User: How does this starting antibody Fv sit on its target, a bacterial 1,4-dihydroxy-2-naphthoyl-CoA hydrolase?

Target: MAFVYYRTVHFADTDAAGVVYFANLLSICHEAYEASLAATHIALPQFFRSQTVAIPIAHAAIDFFQPLTCGQTLGVHLVPQASAKPSEFVITYQIYGVTHPEAVDARDRPVATATTRHVCINPSLRHRQDLPAAMVHWLNTWAEGA

Starting design: VH: QVQLQESGPGLVKPSETLSLTCTVSGFSISKYFWHWVRQAPGKGLEWLGVILSPDLTYYNTPFTSRLTISVDTSKNQFSLKLSSVTAADTAVYYCARSLHTYLDHWGQGTLVTVSS VL: EIVLTQSPDFQSVTPKEKVTITCRASQSVGSVLHWYQQKPDQSPKLLIKHVIILESGIPSRFSGSGSGTDFTLTINSLEAEDAATYYCQQNYNSPITFGQGTKLEIK

Modelled complex:
């Protein structure tokens, strides 16, 4: 199934020109990632503070197609994809503007897109490892995007 | 249309096991996440747990030793077993479906009374 | 776990009045905050998802606002059928928790 996270653009997300700065949009995408973990009941404090599993972002890219301003509501569509390497996955984000309190119209074009590459490591030993079972389930759950 | 219906005994004796089944119609149970939530008379909502797949369940902390949630995909049903019940377990029990982080469909609820 | 505290616990209201209900989270839940309506002897019904998005079929007199830790449900012109108990719910971090509820009654 596809995962969607709704979020209002706050003043603090914008730069001096009144538009969302690219790093802040990546932070909003990270909120969507956290919400998708929570939807599959991965306990976020334990997940991010684990001594045996860490999944840092190794690469991030973002494309803006429209400026985003304070007060807009965003629908952040998240689709993870398995990588050829079992210790890695990629998330593709499509961000849409929401013009009504209802859900995003599926015919709309995204206002931005982003990708992130994630690598599973043992933080104590500092080497790669396979995804834990809960993350494999998370991946399979959301990989069937729209 | 998705519909959820709880079933099971309305009266359970103390120290026994409360057992409920939720029958799901209008959608495949294997596609979503399935929850049990209860409400003691005159009280608020209490989340009990969720089943994500036959092998993956999460329980609210007070229930980890007493609660089992399971799924039977061939019958499109999931169930709850709560062992060693007391009067404090008297409540209306709801089954519910999650879509993302919210519970978008709920059963009508069934009252279970724990009494001698 | 994340504690959600609603205010008020109970409110007696006159039809056509504006009603506000607040929900305060013990820590940030981002926009993972949802509202439910439970009428007497009924199951809860999803009302608002992600703070502001009305579920299909919910009247436009209902609205939500807030972010982080402080959230508000507003009924702009109360109707008699809005007499119910309202719950906020988070799933930013497991376990799922609900507010204690706010009961609205018609004067």
């Amino acid at each position: 199934m596809a995962f969607v996270y709704y979020r209002t653009v706050h003043f603090a997300d914008t730069d001096a020109a009144g538009v969302v700065y690219f790093a802040n949009l990546l932070s909003i995408c990270h909120e969507a990632y956290e919400a998708s973990l929570a939807a599959t009941h991965i306990a976020l404090p334990q997940f991010f503070r684990s001594q045996t599993v860490a999944i840092p972002i190794a690469h991030a890219a973002i494309d803006f197609f429209q400026p985003l301003t304070c007060g807009q509501t965003l629908g952040v569509h998240l689709v993870p994809q398995a990588s050829a390497k079992p210790s890695e996955f990629v998330i593709t984000y499509q961000i849409y503007g929401v013009t009504h309190p209802e859900a995003v119209d599926a015919r709309d074009r995204p206002v931005a897109t982003a990708t992130t590459r994630h690598v599973c490591i043992n933080p104590s030993l500092r080497h790669r490892q396979d995804l834990p079972a809960a993350m494999v389930h998370w991946l399979n759950t959301w990989a069937e995007g729209a | 249309q998705v519909q959820l219906q709880e079933s099971g005994p309305g009266l359970v004796k103390p120290s026994e096991t409360l057992s409920l089944t939720c029958t799901v119609s209008g959608f495949s149970i294997s596609k979503y996440f399935w929850h049990w939530v209860r409400q003691a008379p005159g009280k608020g909502l209490e989340w009990l747990g969720v089943i994500l797949s036959p092998d993956l369940t999460y329980y609210n902390t007070p229930f980890t030793s007493r609660l089992t949630i399971s799924v039977d995909t061939s019958k499109n049903q999931f169930s709850l077993k709560l062992s060693s019940v007391t009067a404090a377990d008297t409540a209306v029990y709801y089954c519910a479906r999650s879509l993302h982080t919210y519970l978008d469909h709920w059963g009508q609820g069934t009252l279970v009374t724990v009494s001698s | 776990e994340i504690v959600l505290t609603q205010s008020p616990d109970f409110q007696s209201v006159t039809p056509k009045e504006k009603v506000t209900i607040t929900c305060r989270a013990s820590q940030s839940v981002g926009s993972v905050l949802h509202w439910y309506q439970q009428k007497p002897d009924q199951s809860p019904k999803l009302l608002i998802k992600h703070v502001i998005i009305l579920e299909s079929g919910i009247p436009s007199r209902f609205s939500g606002s807030g972010s982080g830790t402080d959230f508000t449900l507003t009924i702009n012109s109360l109707e008699a059928e809005d007499a119910a108990t309202y719950y906020c719910q988070q799933n930013y971090n497991s376990p799922i928790t609900f507010g204690q509820g706010t009961k609205l009654e018609i004067k």

Model: All structures and binding outcomes here are computer predictions, not measurements. Numbering runs sequentially along the heavy chain (HC) and light chain (LC).

LC Ser31 hydrogen-bonds to a target strand at Tyr5 and Tyr6. HC Trp47, Val50 and Tyr58 join LC Ser94 and Ile96 around target loop residue His41. HC Phe33 rests against helical target residues Thr40, His137, Thr141 and Trp142.

User: Would HC Leu52 to Ile, with LC Ser31 to Asn, Ile52 to Met and Asn93 to Ser, be a step backward?

Model: Yes, predicted binding worsens sharply. LC position 31 loses its backbone bond to target Tyr5 and its bond to Tyr6, while LC Ser93 no longer bonds to the backbone of target Leu44. Those losses may be responsible, though the four edits can't be separated.

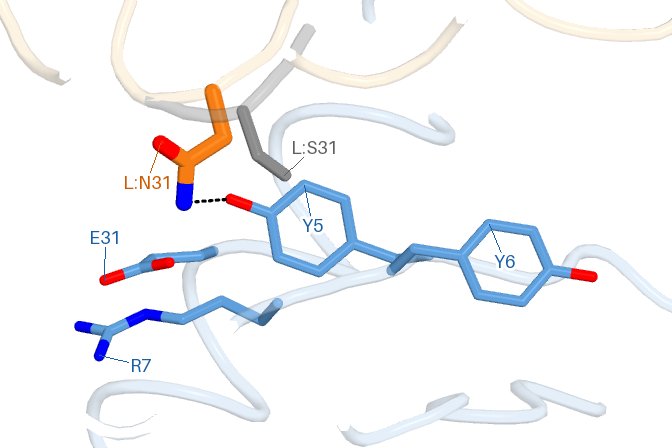
LC Ser31 to Asn near target Tyr5 and Tyr6, with the old side chain gray, the new orange and target residues blue. These views use one predicted model apiece and draw its polar contacts as dashes; the text follows the consensus of the predictions, so the two can differ.

User: Is HC Leu99 to Glu with LC Ile52 to Met an improvement?

Model: Yes, a predicted improvement, making this the parent for further edits. LC Ile52 touches only target Thr73, whereas the longer, flexible Met also reaches Tyr6 and Arg7. HC position 99 only grazes the target either way. Broader strand coverage plausibly helps, but either edit could contribute.

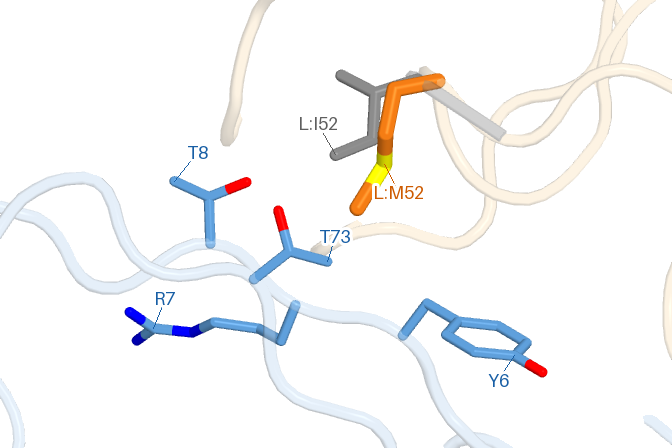
LC Ile52 to Met beside target Tyr6, Arg7 and Thr73.

User: Would HC His100 to Ile, with LC Ser31 to Gly, Met52 to Asn and Asn93 to Gly, leave binding unaffected?

Model: No, predicted binding drops steeply. No reliable bound arrangement emerges, so the new contacts are unknown. In the parent, HC His100, LC Ser31 and LC Asn93 bond to the target backbone at Ala2, Tyr6 and Leu44, respectively. Their replacements lack the polar side chains to do so.

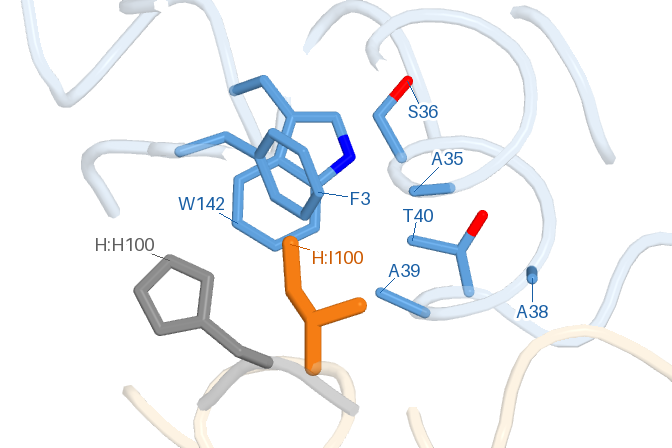
HC His100 to Ile, overlaid on the parent's pose, near target Phe3 and Ala39.

User: Is HC Tyr32 to Met and Leu56 to Gln, plus LC Met52 to Tyr and Tyr92 to Leu, worth a round?

Model: Probably not; binding is predicted to fall. HC Gln56 gains a hydrogen bond to target His137, but LC Leu92 lacks a hydroxyl for target Glu34. LC Tyr52 trades target Tyr6 and Thr73 for Thr8, and HC Met32 loosens from target Met1. The losses apparently outweigh the gains.

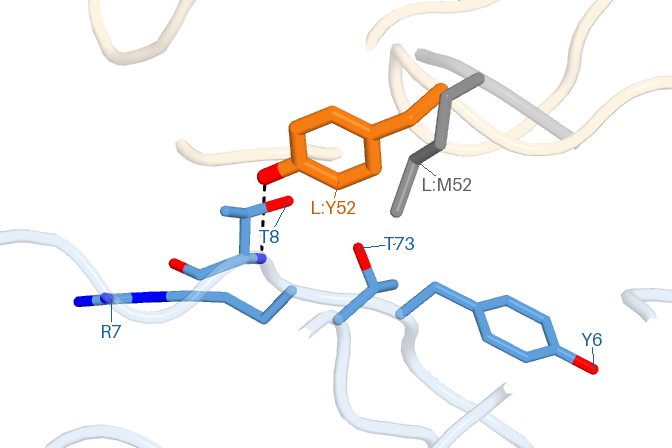
LC Met52 to Tyr beside target Tyr6, Arg7, Thr8 and Thr73.

User: Rate HC Pro54 to Ser as positive, negative or null for affinity.

Model: Most likely null, by prediction, so the parent stays. Neither residue holds a lasting target contact. HC Phe33 slips off target His137, apparently at little cost.

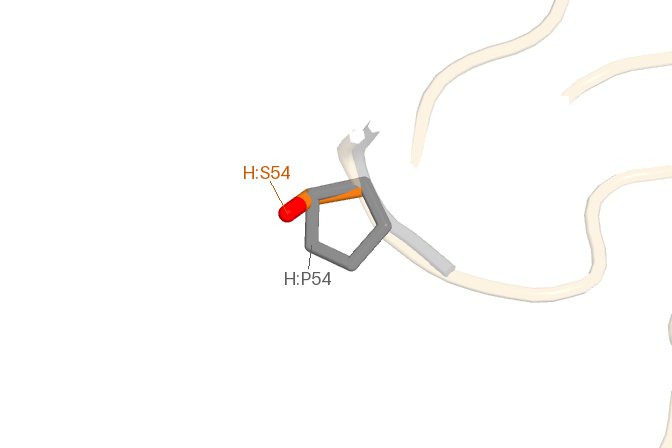
HC Pro54 to Ser, with no target residue close enough to draw.

User: Would HC Leu56 to Asn, with LC Ser31 to Asn, Glu55 to Gln and Ile96 to Leu, set the binder back?

Model: Yes, modelled binding worsens. HC Asn56 swaps packing against target His137 for a hydrogen bond, and LC Leu96 leaves target His41. LC Asn31 keeps the strand bonds this time, and LC position 55 stays off the interface, so lost packing seems the likelier cause.

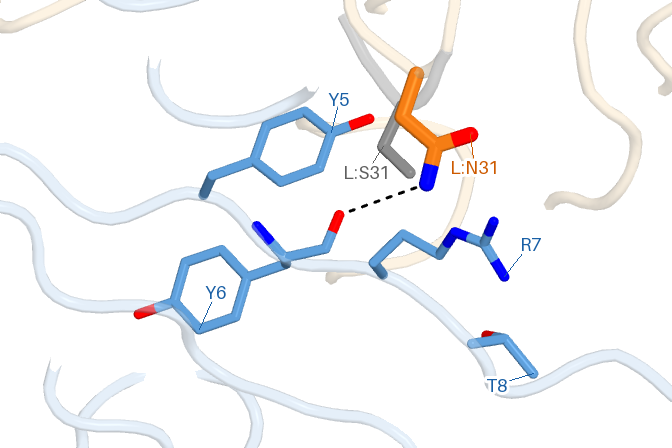
LC Ser31 to Asn along target Tyr5 through Thr8.

User: Does LC Met52 to Asp improve on the parent?

Model: No, it is a large predicted step backward. Asp hydrogen-bonds to target Thr8 but gives up Tyr6, Arg7 and Thr73. One bond probably can't repay the lost packing and the cost of stripping water from a short, charged side chain.

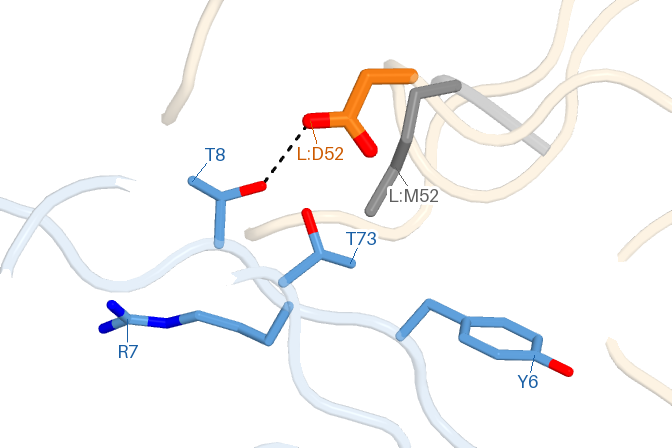
LC Met52 to Asp beside target Tyr6, Arg7, Thr8 and Thr73.

User: Is it true that HC His100 to Gln leaves binding unaffected?

Model: No, predicted binding rises, and Gln joins the parent. Contact with target Phe3 remains, while the hydrogen bond moves from the backbone of target Ala2, in a loop, to that of Val4, in the strand. The flexible amide may find a steadier partner there.

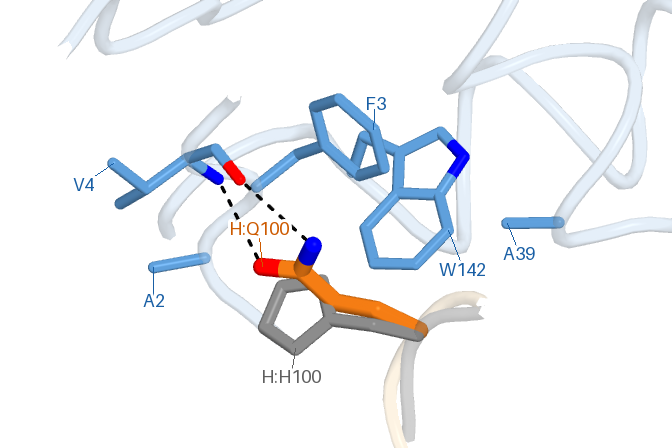
HC His100 to Gln near target Ala2, Phe3 and Val4.

User: How about HC Ser53 to Thr, Pro54 to Ser and Leu56 to Glu, with LC Gly30 to Lys? Worth it?

Model: Probably, yes. A gain is predicted, and all four carry forward. HC Glu56 keeps Leu's packing against target His137 and adds a hydrogen bond, as suits a carboxylate beside histidine. HC Ser54 now touches that residue too, while HC Thr53 stays peripheral. LC Lys30 reaches target Glu31, which Gly cannot, placing positive charge by an acidic patch. No edit can take sole credit.

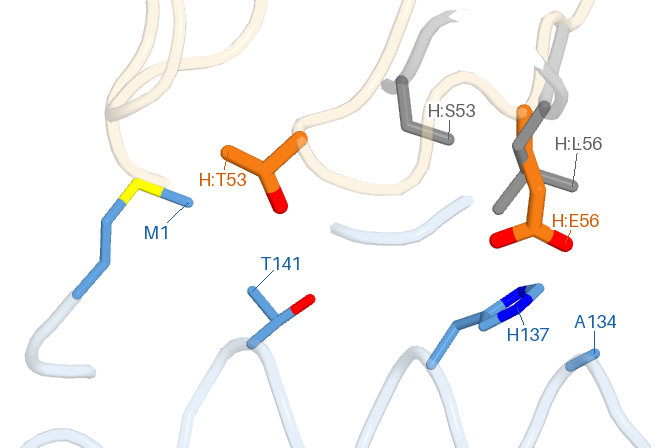
HC Leu56 to Glu and Ser53 to Thr near target His137 and Thr141.

User: Would HC Val50 to Met, with LC Lys30 to Ala, Leu54 to Asn and Ile96 to Val, be a step backward?

Model: Yes, binding is expected to worsen. HC Met50 still meets target His41, but the smaller LC Val96 only brushes it. LC Ala30 largely loses target Glu31, and LC Asn54 loses Leu's packing and backbone bond with target Pro101. These losses probably add up.

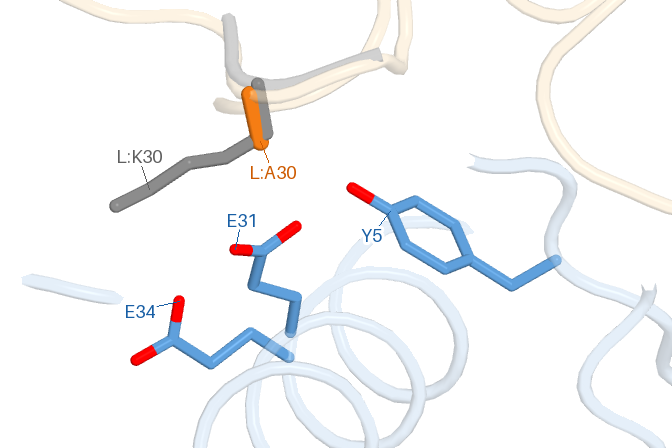
LC Lys30 to Ala near target Tyr5, Glu31 and Glu34.

User: Is HC Glu99 to Phe with LC Ser31 to Val better than the parent?

Model: No, its predicted binding is far worse. HC Phe99 settles against target Met1, but LC Val31, though still touching target Tyr5, loses both strand bonds. LC Leu54 also releases target Pro101. Val's branched, hydroxyl-free side chain is the likelier culprit, though it isn't tried alone.

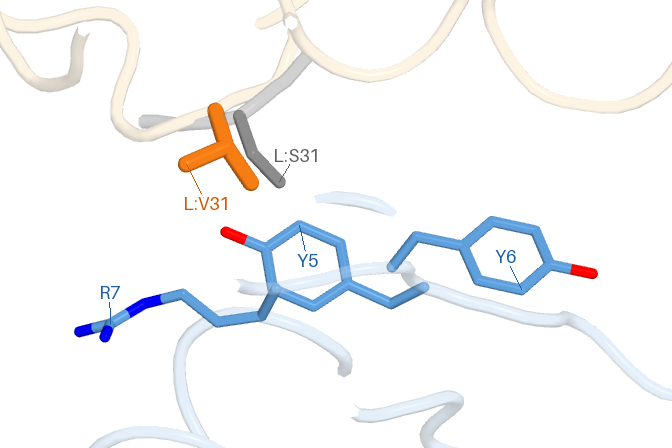
LC Ser31 to Val beside target Tyr5, Tyr6 and Arg7.

User: Would HC Phe33 to His with LC Ser31 to Asn leave binding unchanged?

Model: No, computed binding drops. The smaller, more polar HC His33 keeps target Met1 but loses Thr40, Thr141 and Trp142. LC Asn31 retains the strand bonds and adds contact with target Arg7, so losing Phe's hydrophobic ring seems the likelier cause.

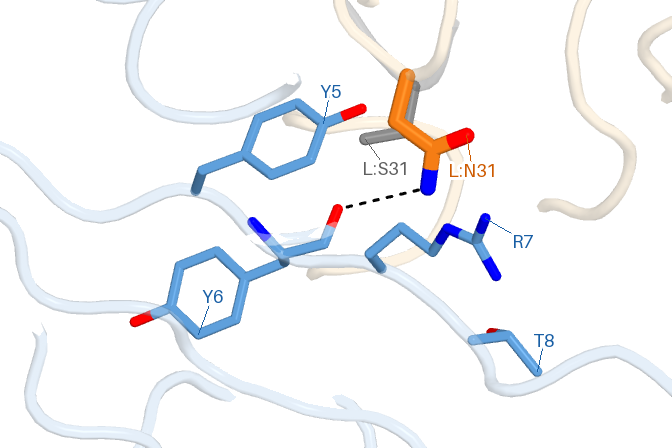
LC Ser31 to Asn beside target Tyr5, Tyr6 and Arg7.

User: Are LC Ile53 to Phe and Ser94 to Tyr worth making?

Model: Probably not; weaker binding is predicted. LC Phe53 extends beyond target Tyr6 to target Thr73, Val98, His100 and Pro101. However, LC Tyr94 exchanges the bond to target His41 for contact with Ala43, and backbone bonds to target Tyr5 and Pro101 disappear. The extra bulk seems to disturb more than it adds.

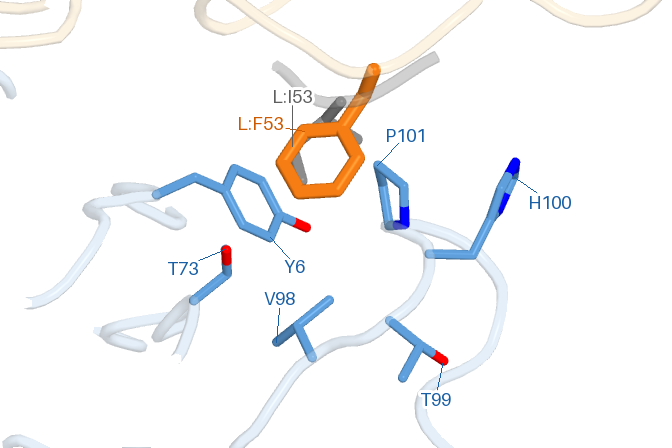
LC Ile53 to Phe near target Tyr6, Thr73, Val98, His100 and Pro101.

User: Rate HC Lys31 to Arg and Thr101 to Met, with LC Met52 to Val and Asn91 to Tyr: positive, negative or null?

Model: Most likely negative for predicted affinity. HC Met101 adds target Phe3 and Ala35 to its Ala39 contact, while HC Arg31 stays marginal. LC Tyr91 bonds to target His41, but LC Ile96 loses that residue. The short LC Val52 gives up target Arg7 and Thr8 and only skims Thr73, which may outweigh the gains.

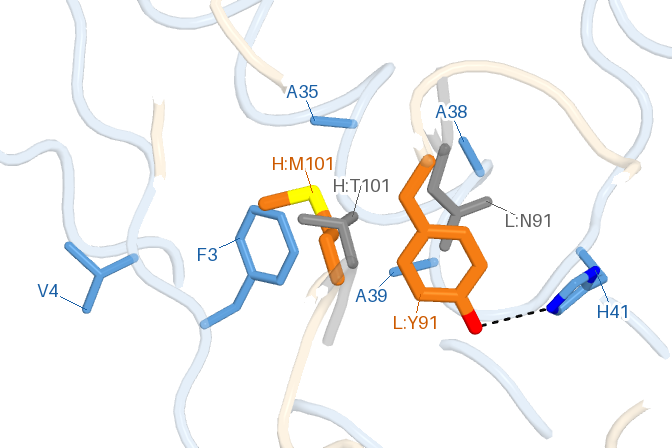
HC Thr101 to Met and LC Asn91 to Tyr near target Phe3, Ala35, Ala39 and His41.

User: Would HC Phe33 to Glu, His35 to Ala and Tyr58 to Trp, with LC Leu54 to Val, be a setback?

Model: Yes, modelled binding worsens greatly. HC Glu33 loses Phe's packing, probably because a charge suits that patch poorly. HC Trp58 still meets target His41, but HC Ala35 loses its faint contact there and HC Trp47 lets go too. LC Val54 loses the bond to target Pro101, so the damage may be shared.

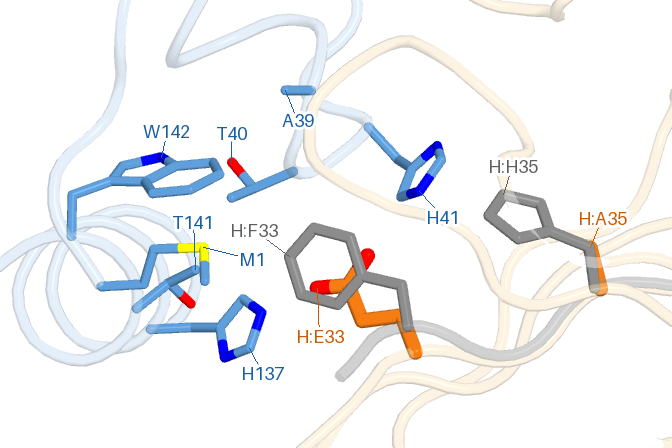
HC Phe33 to Glu and His35 to Ala near target Thr40, His41, Thr141 and Trp142.

User: Which design comes out best, and what does this target want?

Model: The best carries HC Ser53 to Thr, Pro54 to Ser, Leu56 to Glu, Leu99 to Glu and His100 to Gln, plus LC Gly30 to Lys and Ile52 to Met. It is predicted to bind far better than the start, with a confidently modelled interface.

Final design: VH: QVQLQESGPGLVKPSETLSLTCTVSGFSISKYFWHWVRQAPGKGLEWLGVILTSDETYYNTPFTSRLTISVDTSKNQFSLKLSSVTAADTAVYYCARSEQTYLDHWGQGTLVTVSS VL: EIVLTQSPDFQSVTPKEKVTITCRASQSVKSVLHWYQQKPDQSPKLLIKHVMILESGIPSRFSGSGSGTDFTLTINSLEAEDAATYYCQQNYNSPITFGQGTKLEIK

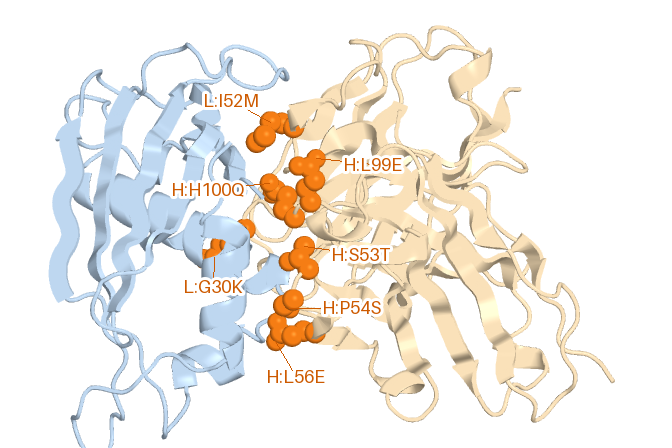
The final complex, with the target pale blue, the binder pale orange and changed side chains as orange spheres.

Along the target's Phe3 to Thr8 strand, the predictions favor hydrogen bonding from HC Gln100 and the small LC Ser31, plus long, nonpolar LC Met52. Against the helices, they favor aromatic HC Phe33, acidic HC Glu56 by target His137, basic LC Lys30 by target Glu31 and LC Tyr92's hydroxyl by target Glu34. At the loops, they favor keeping LC Ser94 and Ile96 on target His41, LC Asn93 on target Leu44 and LC Leu54 on target Pro101.

They argue against short side chains at LC 52, polar ones at HC 33, and bulk that gains contact at the expense of existing hydrogen bonds. Most of this is inferred from grouped edits; only HC Gln100 over His and LC Met52 over Asp are isolated preferences.